# Designing a minibinder against a Sphingomonas DUF6894 protein

A phenylalanine juts from a beta strand of the target, a DUF6894 domain-containing protein from Sphingomonas. The starting design, a 63-residue minibinder, met that ring with both a helix and a strand. None of these binders was made or tested, so every structure and outcome here is a prediction.

Target sequence: MRACPLVFRIQMPLYHFRIHDGMHEIAPTTEDLAGIEVARERAMGLLADLLRWSPASIWAGNDVRVEVSDGDKLVLFELFAFASVSSAGAAAGAGD

Starting binder: SEEIRERAKEAVREENPDVASFIAVLVYERDPDGDDEFYYVVIEVDENGELVYEEFGAIELND

Predicted structure:
């Protein structure tokens, strides 16, 4: 904490990111970000990283999730990704 | 909240019945008015795992 008792501060809200790769929760991270729009971009980046790291997992039906909450632990939004394959539709003559 | 996610997955499948293979990314946001909304992007993936199409949509789960 800085020693100045009266400081004009840019309000840098705290955001908690809880990440689940479909099998286990990865250690949560906490970041000071300029606002919710930046938190959404950060969450999307984390999601993309998880898909890049574990591509076979999503195709096996393991959803990837990023939950974002504020400093009061109120969940603000959640991103999740899932893969859908219509094997019955494909087998029924959709494209074979 | 798993229940809500499963309902959202079903809704995306129902909204995109002609897409045989896709990855969807959904954004769940809490609505101050008490209704929860999902926004999503559907990325169509061909049999080789290549991206061929993107579609955007919205889903309400208060039915």
């Amino acid at each position: 904490m800085r020693a100045c008792p009266l400081v004009f501060r840019i309000q840098m809200p705290l955001y908690h990111f809880r990440i689940h790769d479909g099998m286990h929760e990865i250690a949560p991270t906490t970041e000071d970000l300029a606002g919710i729009e930046v938190a959404r971009e950060r969450a999307m980046g984390l999601l993309a990283d998880l898909l890049r790291w574990s591509p076979a997992s999503i195709w096996a039906g393991n959803d990837v999730r990023v939950e974002v909450s504020d400093g009061d632990k109120l969940v603000l939004f959640e991103l999740f990704a899932f893969a859908s394959v219509s094997s019955a539709g494909a087998a029924a003559g959709a494209g074979d | 909240s798993e229940e809500i996610r499963e309902r959202a997955k079903e809704a995306v499948r129902e909204e995109n019945p002609d897409v045989a293979s896709f990855i969807a990314v959904l954004v769940y946001e809490r609505d101050p008015d008490g209704d929860d909304e999902f926004y999503y992007v559907v990325i169509e993936v061909d049999e080789n795992g290549e991206l061929v199409y993107e579609e955007f949509g919205a889903i309400e789960l208060n039915d």

The ring belonged to target F82. The binder's first strand formed backbone hydrogen bonds with target E78, F80, F82 and S84, while its helix lay over target F80 and F82. Each design below added mutations to the incumbent, the best binder up to that point.

## K9E and E29P

Computed against the starting binder, K9E with E29P was negative for binding. In the helix, K9 had formed a salt bridge with target D63 and leaned on target F80 and F82, while E29 in the first strand had paired with target R40.

The variant could not be placed reliably. Glutamate may have repelled target D63, and proline may have distorted the strand.

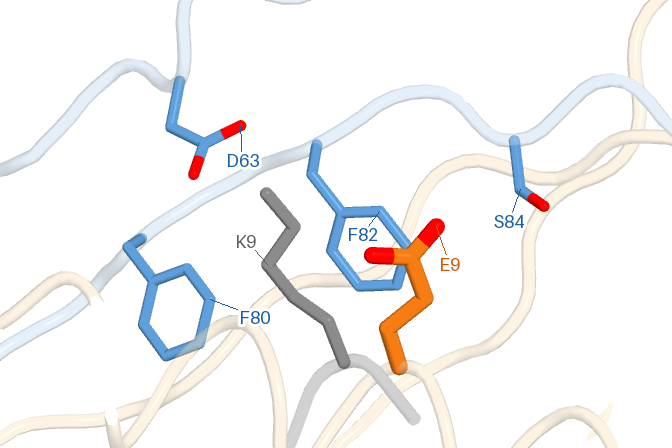
K9E overlaid on the earlier pose near target D63, F80 and F82, with the old side chain gray, the new one orange and target residues blue. Here and below, any dashes link polar atoms that lie close in one sampled model; the description keeps to bonds found in a majority of the models.

## V12L, R13E and V25I

The binding outlook for V12L, R13E and V25I was likely very negative. In the helix, V12 had touched target F82 and R13 had hydrogen-bonded to target S84. On the strand, V25 had rested against target M44 and L47.

No dependable pose emerged. Crowding by larger side chains and the charge reversal were both plausible causes.

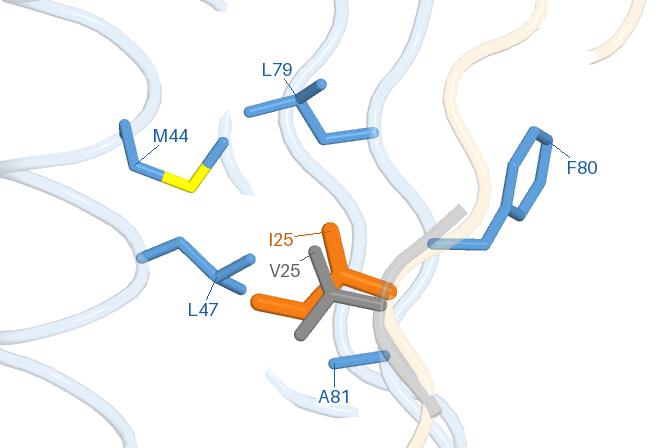
V25I beside target M44, L47 and L79.

## Y28R

Y28R was likely an improvement. The tyrosine, in the first strand, had lain against target E78 and shared a backbone hydrogen bond with it. Arginine kept both interactions and added a salt bridge, so matching the target's negative charge probably explained the gain. This design became the incumbent.

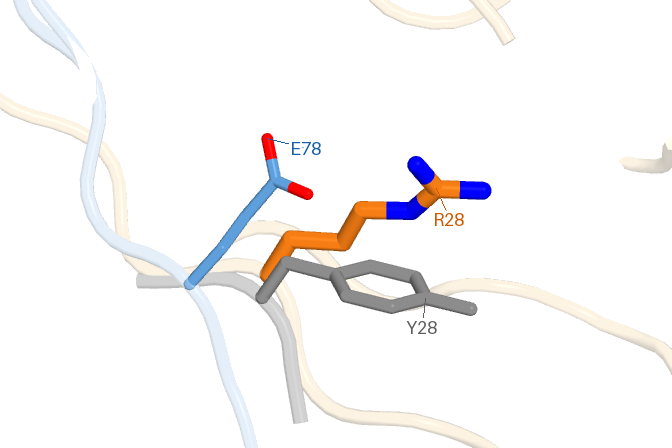
Y28R beside target E78.

## V12T and L26A

Against the new incumbent, V12T with L26A was computed to be strongly negative for binding. Helix residue T12 still touched target F82. Strand residue A26 kept its backbone bond and packing with target F80 but no longer reached target F82.

Aromatic rings generally suit nonpolar neighbors, so adding a hydroxyl while shrinking a leucine may have left this patch poorly covered.

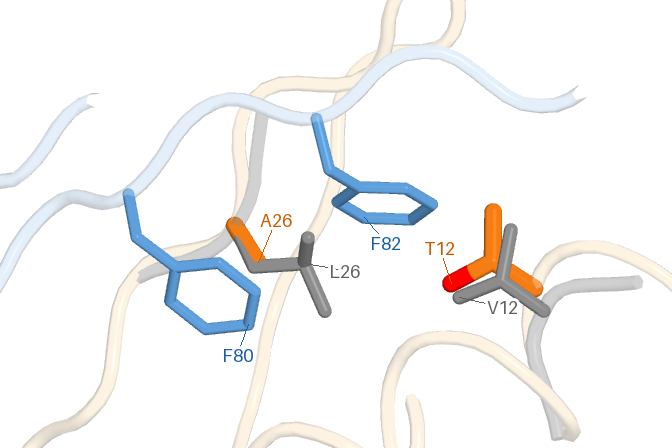
L26A and V12T beside target F80 and F82.

## R5E, R13H and A24V

For R5E, R13H and A24V, the predicted binding outlook was negative. Helix residue R5 had paired with target E78, whereas E5 touched target F82 and sat near the like charge of target D63. H13 traded the hydrogen bond to target S84 for packing against target S86, and V24 kept alanine's strand contacts with target F82.

Binder K9 also lost its salt bridge to target D63. A poorer charge match may have contributed, though no mutation was isolated.

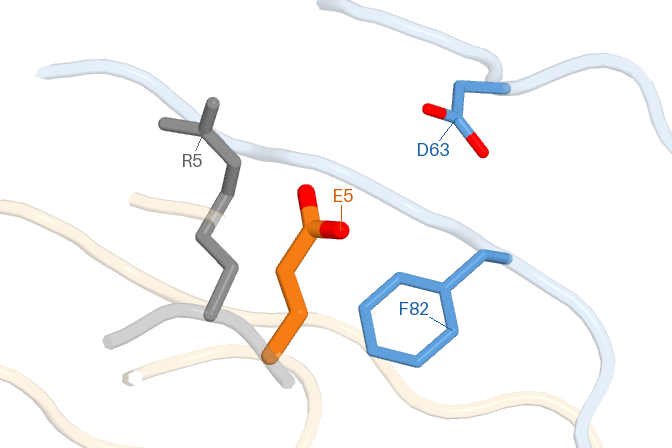
R5E near target D63 and F82, with the old binder overlaid on the new pose.

## R5P and E14D

R5P with E14D, both in the helix, was likely a wash. Proline still touched target F80 but gave up the salt bridge to target E78, along with an awkward proximity to positively charged target R65. Those effects may have canceled. Position 14 made no lasting target contact in either form, and the incumbent stayed.

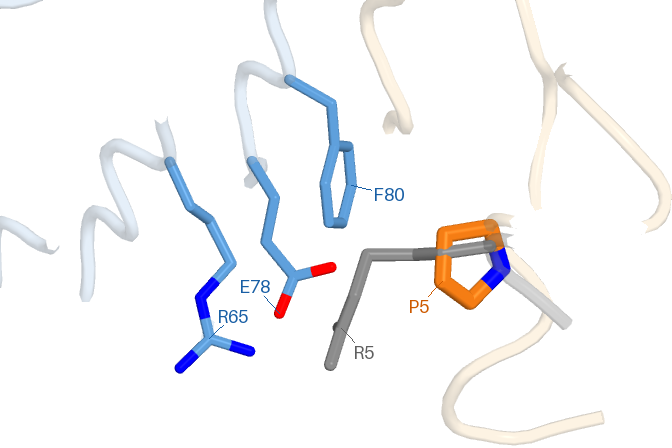
R5P beside target R65, E78 and F80.

## E44D and V45I

Computed against the incumbent, E44D with V45I was strongly positive for binding. Both sat in the second strand, where position 44 had no consistent target contact before or after. V45 had touched target W59, while I45 settled against target helix residues L51 and R52.

Elsewhere, binder R13, S21 and V25 gained packing against target S84, V85 and L79, respectively. The larger hydrophobic side chain may have seated the binder better, although an indirect effect of D44 could not be excluded. Both mutations were carried forward with Y28R.

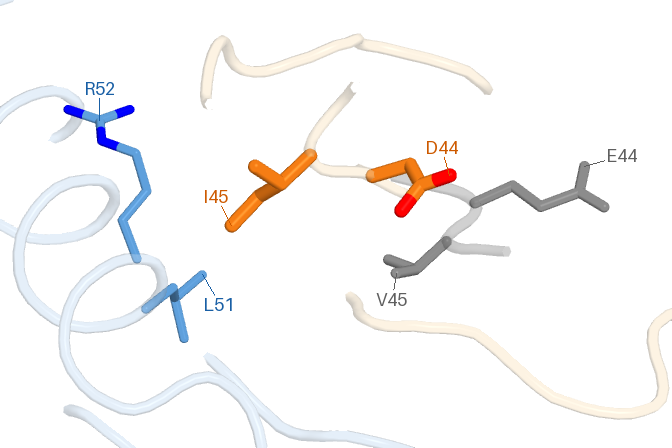
V45I and E44D with target L51 and R52, the old binder overlaid on the new pose.

## V19L and A24T

The binding outlook for V19L with A24T was likely very negative. Loop position 19 only grazed target S86 either way, and T24 kept the backbone bond and packing with target F82. Binder R13, however, lost hold of target S84.

Threonine's branched, polar side chain may have fitted poorly beside the ring, but the contacts at the mutated positions did not explain the drop.

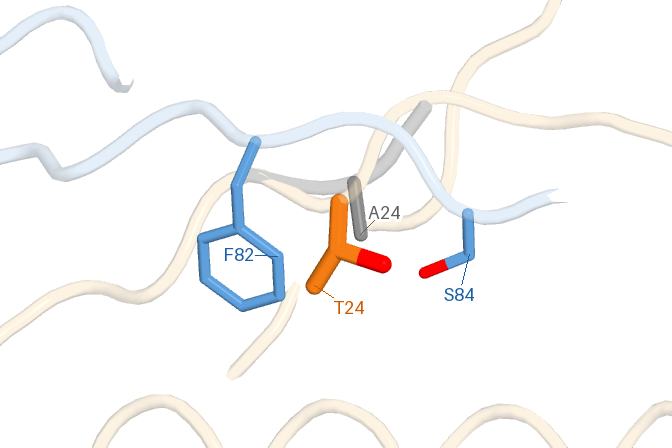
A24T beside target F82 and S84.

## I23F and I45E

I23F with I45E was likely a major setback. In the first strand, I23 had nestled among target I58, W59 and A83, while I45 had met target L51 and R52.

The new complex was too uncertain to read. Phenylalanine may have been too bulky, and glutamate may have been costly to bury beside a leucine, even with an arginine nearby.

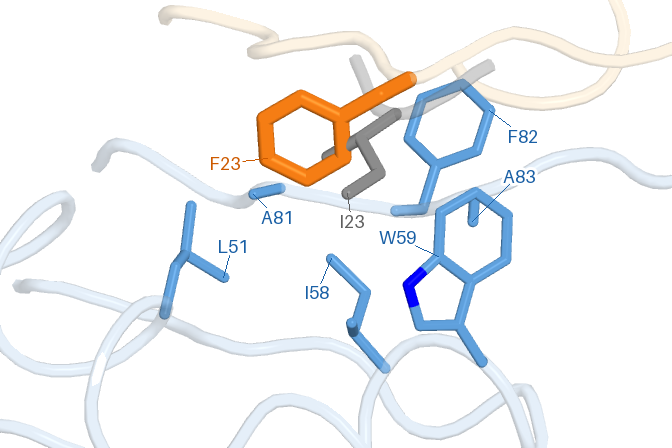
I23F among target L51, I58, W59 and A83.

## F22V, V27L and Y53F

Relative to the incumbent, F22V, V27L and Y53F were computed to be strongly negative for binding. The binder shifted. Position 22 left target S84 for target L51, I58 and W59, and position 27 left target L79 for target E78 and F80. Position 53, in the third strand, stayed against target M44.

Binder S21 and I23 now made the backbone bonds to target S84 and F82, so the strand pairing had slipped by one residue. That slip probably did much of the damage.

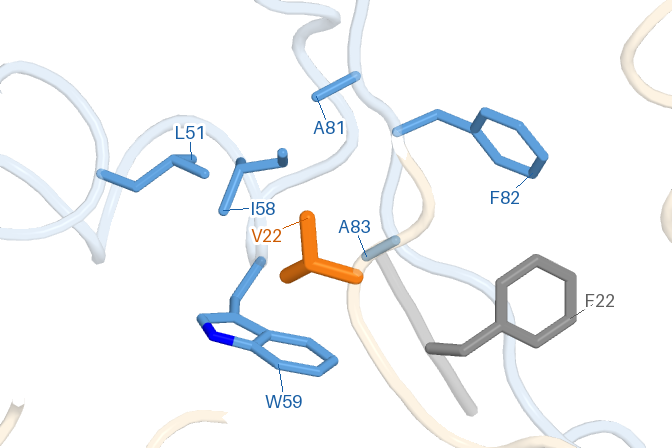
F22V near target L51, I58 and W59, with the old binder overlaid on the new pose.

## F22V

F22V alone was likely a large setback. Valine preserved the backbone bond to target S84 but lost phenylalanine's packing there. Binder R13 also let go of target S84, and binder V25 of target M44.

The large ring seemed to support this end of the interface. Its removal could have been enough to sink the previous design too.

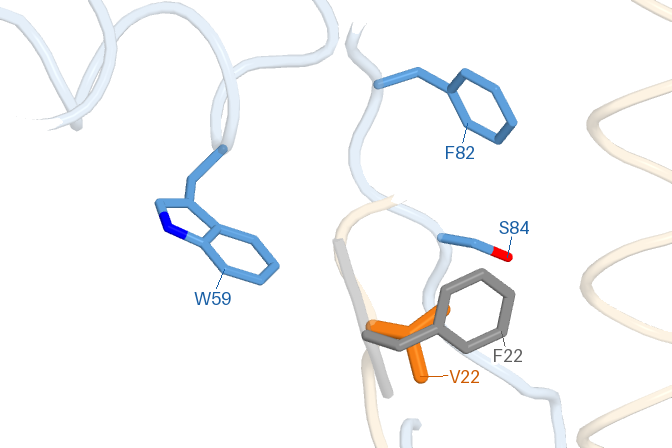
F22V beside target W59, F82 and S84.

## S21P

S21P had a strongly negative computed effect on binding compared with the incumbent. At the start of the first strand, serine had touched target W59 and V85, and proline retained only the tryptophan contact. Neighboring binder A20 lost its backbone pairing with target S86.

Proline restricts backbone geometry, and it may have bent this end of the strand away from its partner.

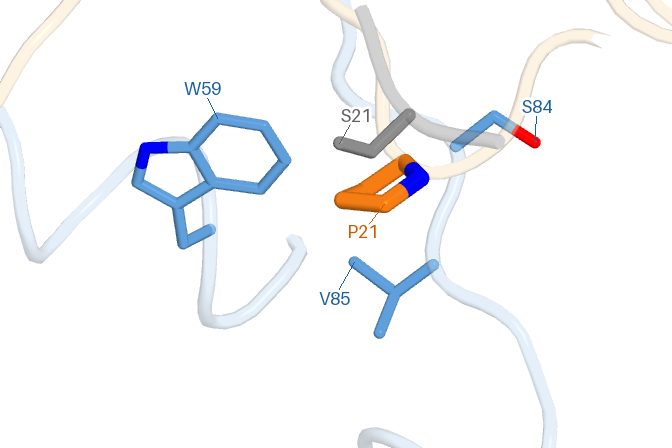
S21P beside target W59, S84 and V85.

## N16L, L26V and Y53F

For N16L, L26V and Y53F, the predicted binding outlook was very negative. Loop position 16 still had no stable target contact, and F53 remained on target M44. V26 kept its backbone bond and packing with target F80 and also reached target F82.

The helix contacts rearranged: binder R5 replaced K9 as the partner of target D63, K9 left target F80, and V12 left target F82. This may have been costly, but the contacts did not reveal which mutation caused it.

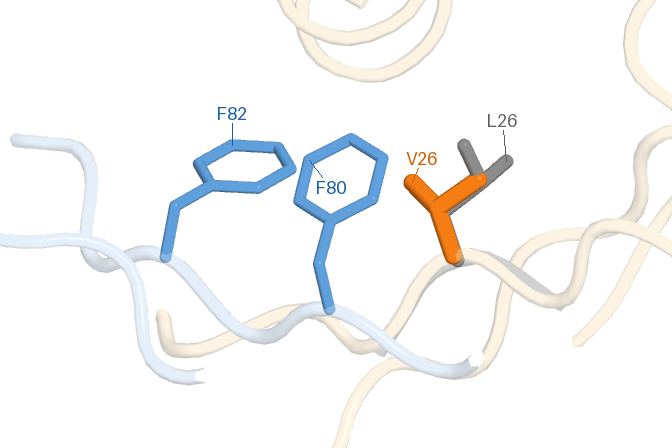
L26V beside target F80 and F82.

## F22V, R30W and I43Y

The binding outlook for F22V, R30W and I43Y was likely much worse than the incumbent's. Loop residue R30 had packed against target V75 and L76, bonded to the latter's backbone and formed a salt bridge with target E78. I43, in the second strand, had only brushed target L47 and L51.

No trustworthy pose was found. Tryptophan could not supply the salt bridge, but F22V had already fared badly alone, so the roles of the new aromatics remained unclear.

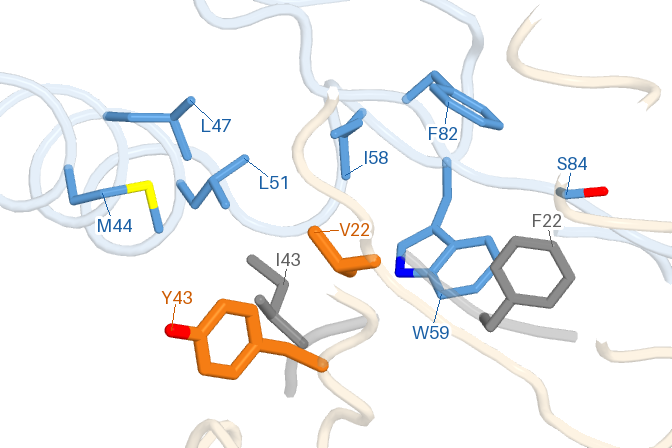
F22V and I43Y overlaid on the earlier pose near target L47, L51, W59, F82 and S84.

## F22L and G49K

F22L with G49K was likely a setback. Leucine kept both the backbone bond and the packing with target S84, yet binder R13 again lost its contacts there. In the third strand, the backbone of G49 had hydrogen-bonded to target R52, which K49 hardly reached.

Leucine may have been an incomplete substitute for the ring, and lysine a poor neighbor for arginine. Their effects could not be separated.

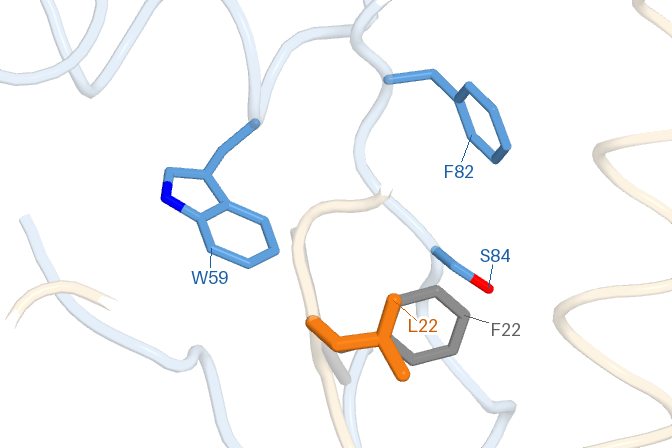
F22L beside target W59, F82 and S84.

## L26V, V27L and E29M

Computed against the incumbent, L26V, V27L and E29M, all in the first strand, were positive for binding. V26 held target F80 and added target F82. L27 extended beyond target L79 to reach target R40 and F77. M29 gave up the salt bridge to target R40 and only skimmed target R40, L76 and F77.

Broader nonpolar packing may have outweighed the lost charge pair, helped by binder R5 regaining its salt bridge to target E78. L26V and V27L had each appeared in much poorer designs, so the credit belonged to the combination, which was kept.

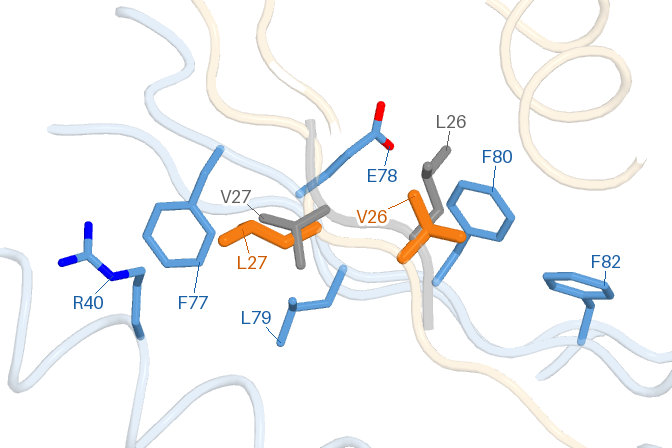
L26V and V27L beside target R40, F77, L79, F80 and F82.

## The binder with L26V, V27L, Y28R, E29M, E44D and V45I

That design was the best overall. It was predicted to be far better than the starting binder, with a confidently modelled interface.

Final binder: SEEIRERAKEAVREENPDVASFIAVVLRMRDPDGDDEFYYVVIDIDENGELVYEEFGAIELND

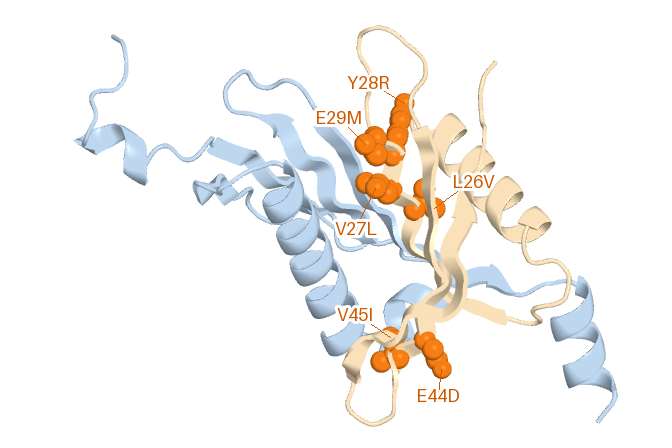
The final complex, with the target pale blue, the binder pale orange and side chains that differ from the start shown as orange spheres.

## What this target wants from a binder

The predictions favored a strand paired in register, with binder positions 20, 22, 24, 26, 28 and 30 bonded to the backbone of target S86, S84, F82, F80, E78 and L76. Around the target's phenylalanines, they favored aromatic F22, small A24 and nonpolar residues at binder positions 12 and 26.

On the strand's other face, aliphatic side chains fared well: I23 against target I58 and W59, V25 against target M44 and L47, and L27 against target F77 and L79. Isoleucine at binder position 45 came with a large predicted gain, alongside D44.

Among polar contacts, binder R28 opposite target E78 had the clearest support. The best designs also kept K9 with target D63 and R13 with target S84, whereas the salt bridges from binder positions 5 and 29 appeared dispensable.

The predictions argued most directly against valine at binder position 22 and proline at 21. With less certainty, because the mutations came in groups, they also disfavored acids at binder positions 9, 13 and 45, extra bulk at 23 and 24, and alanine at 26.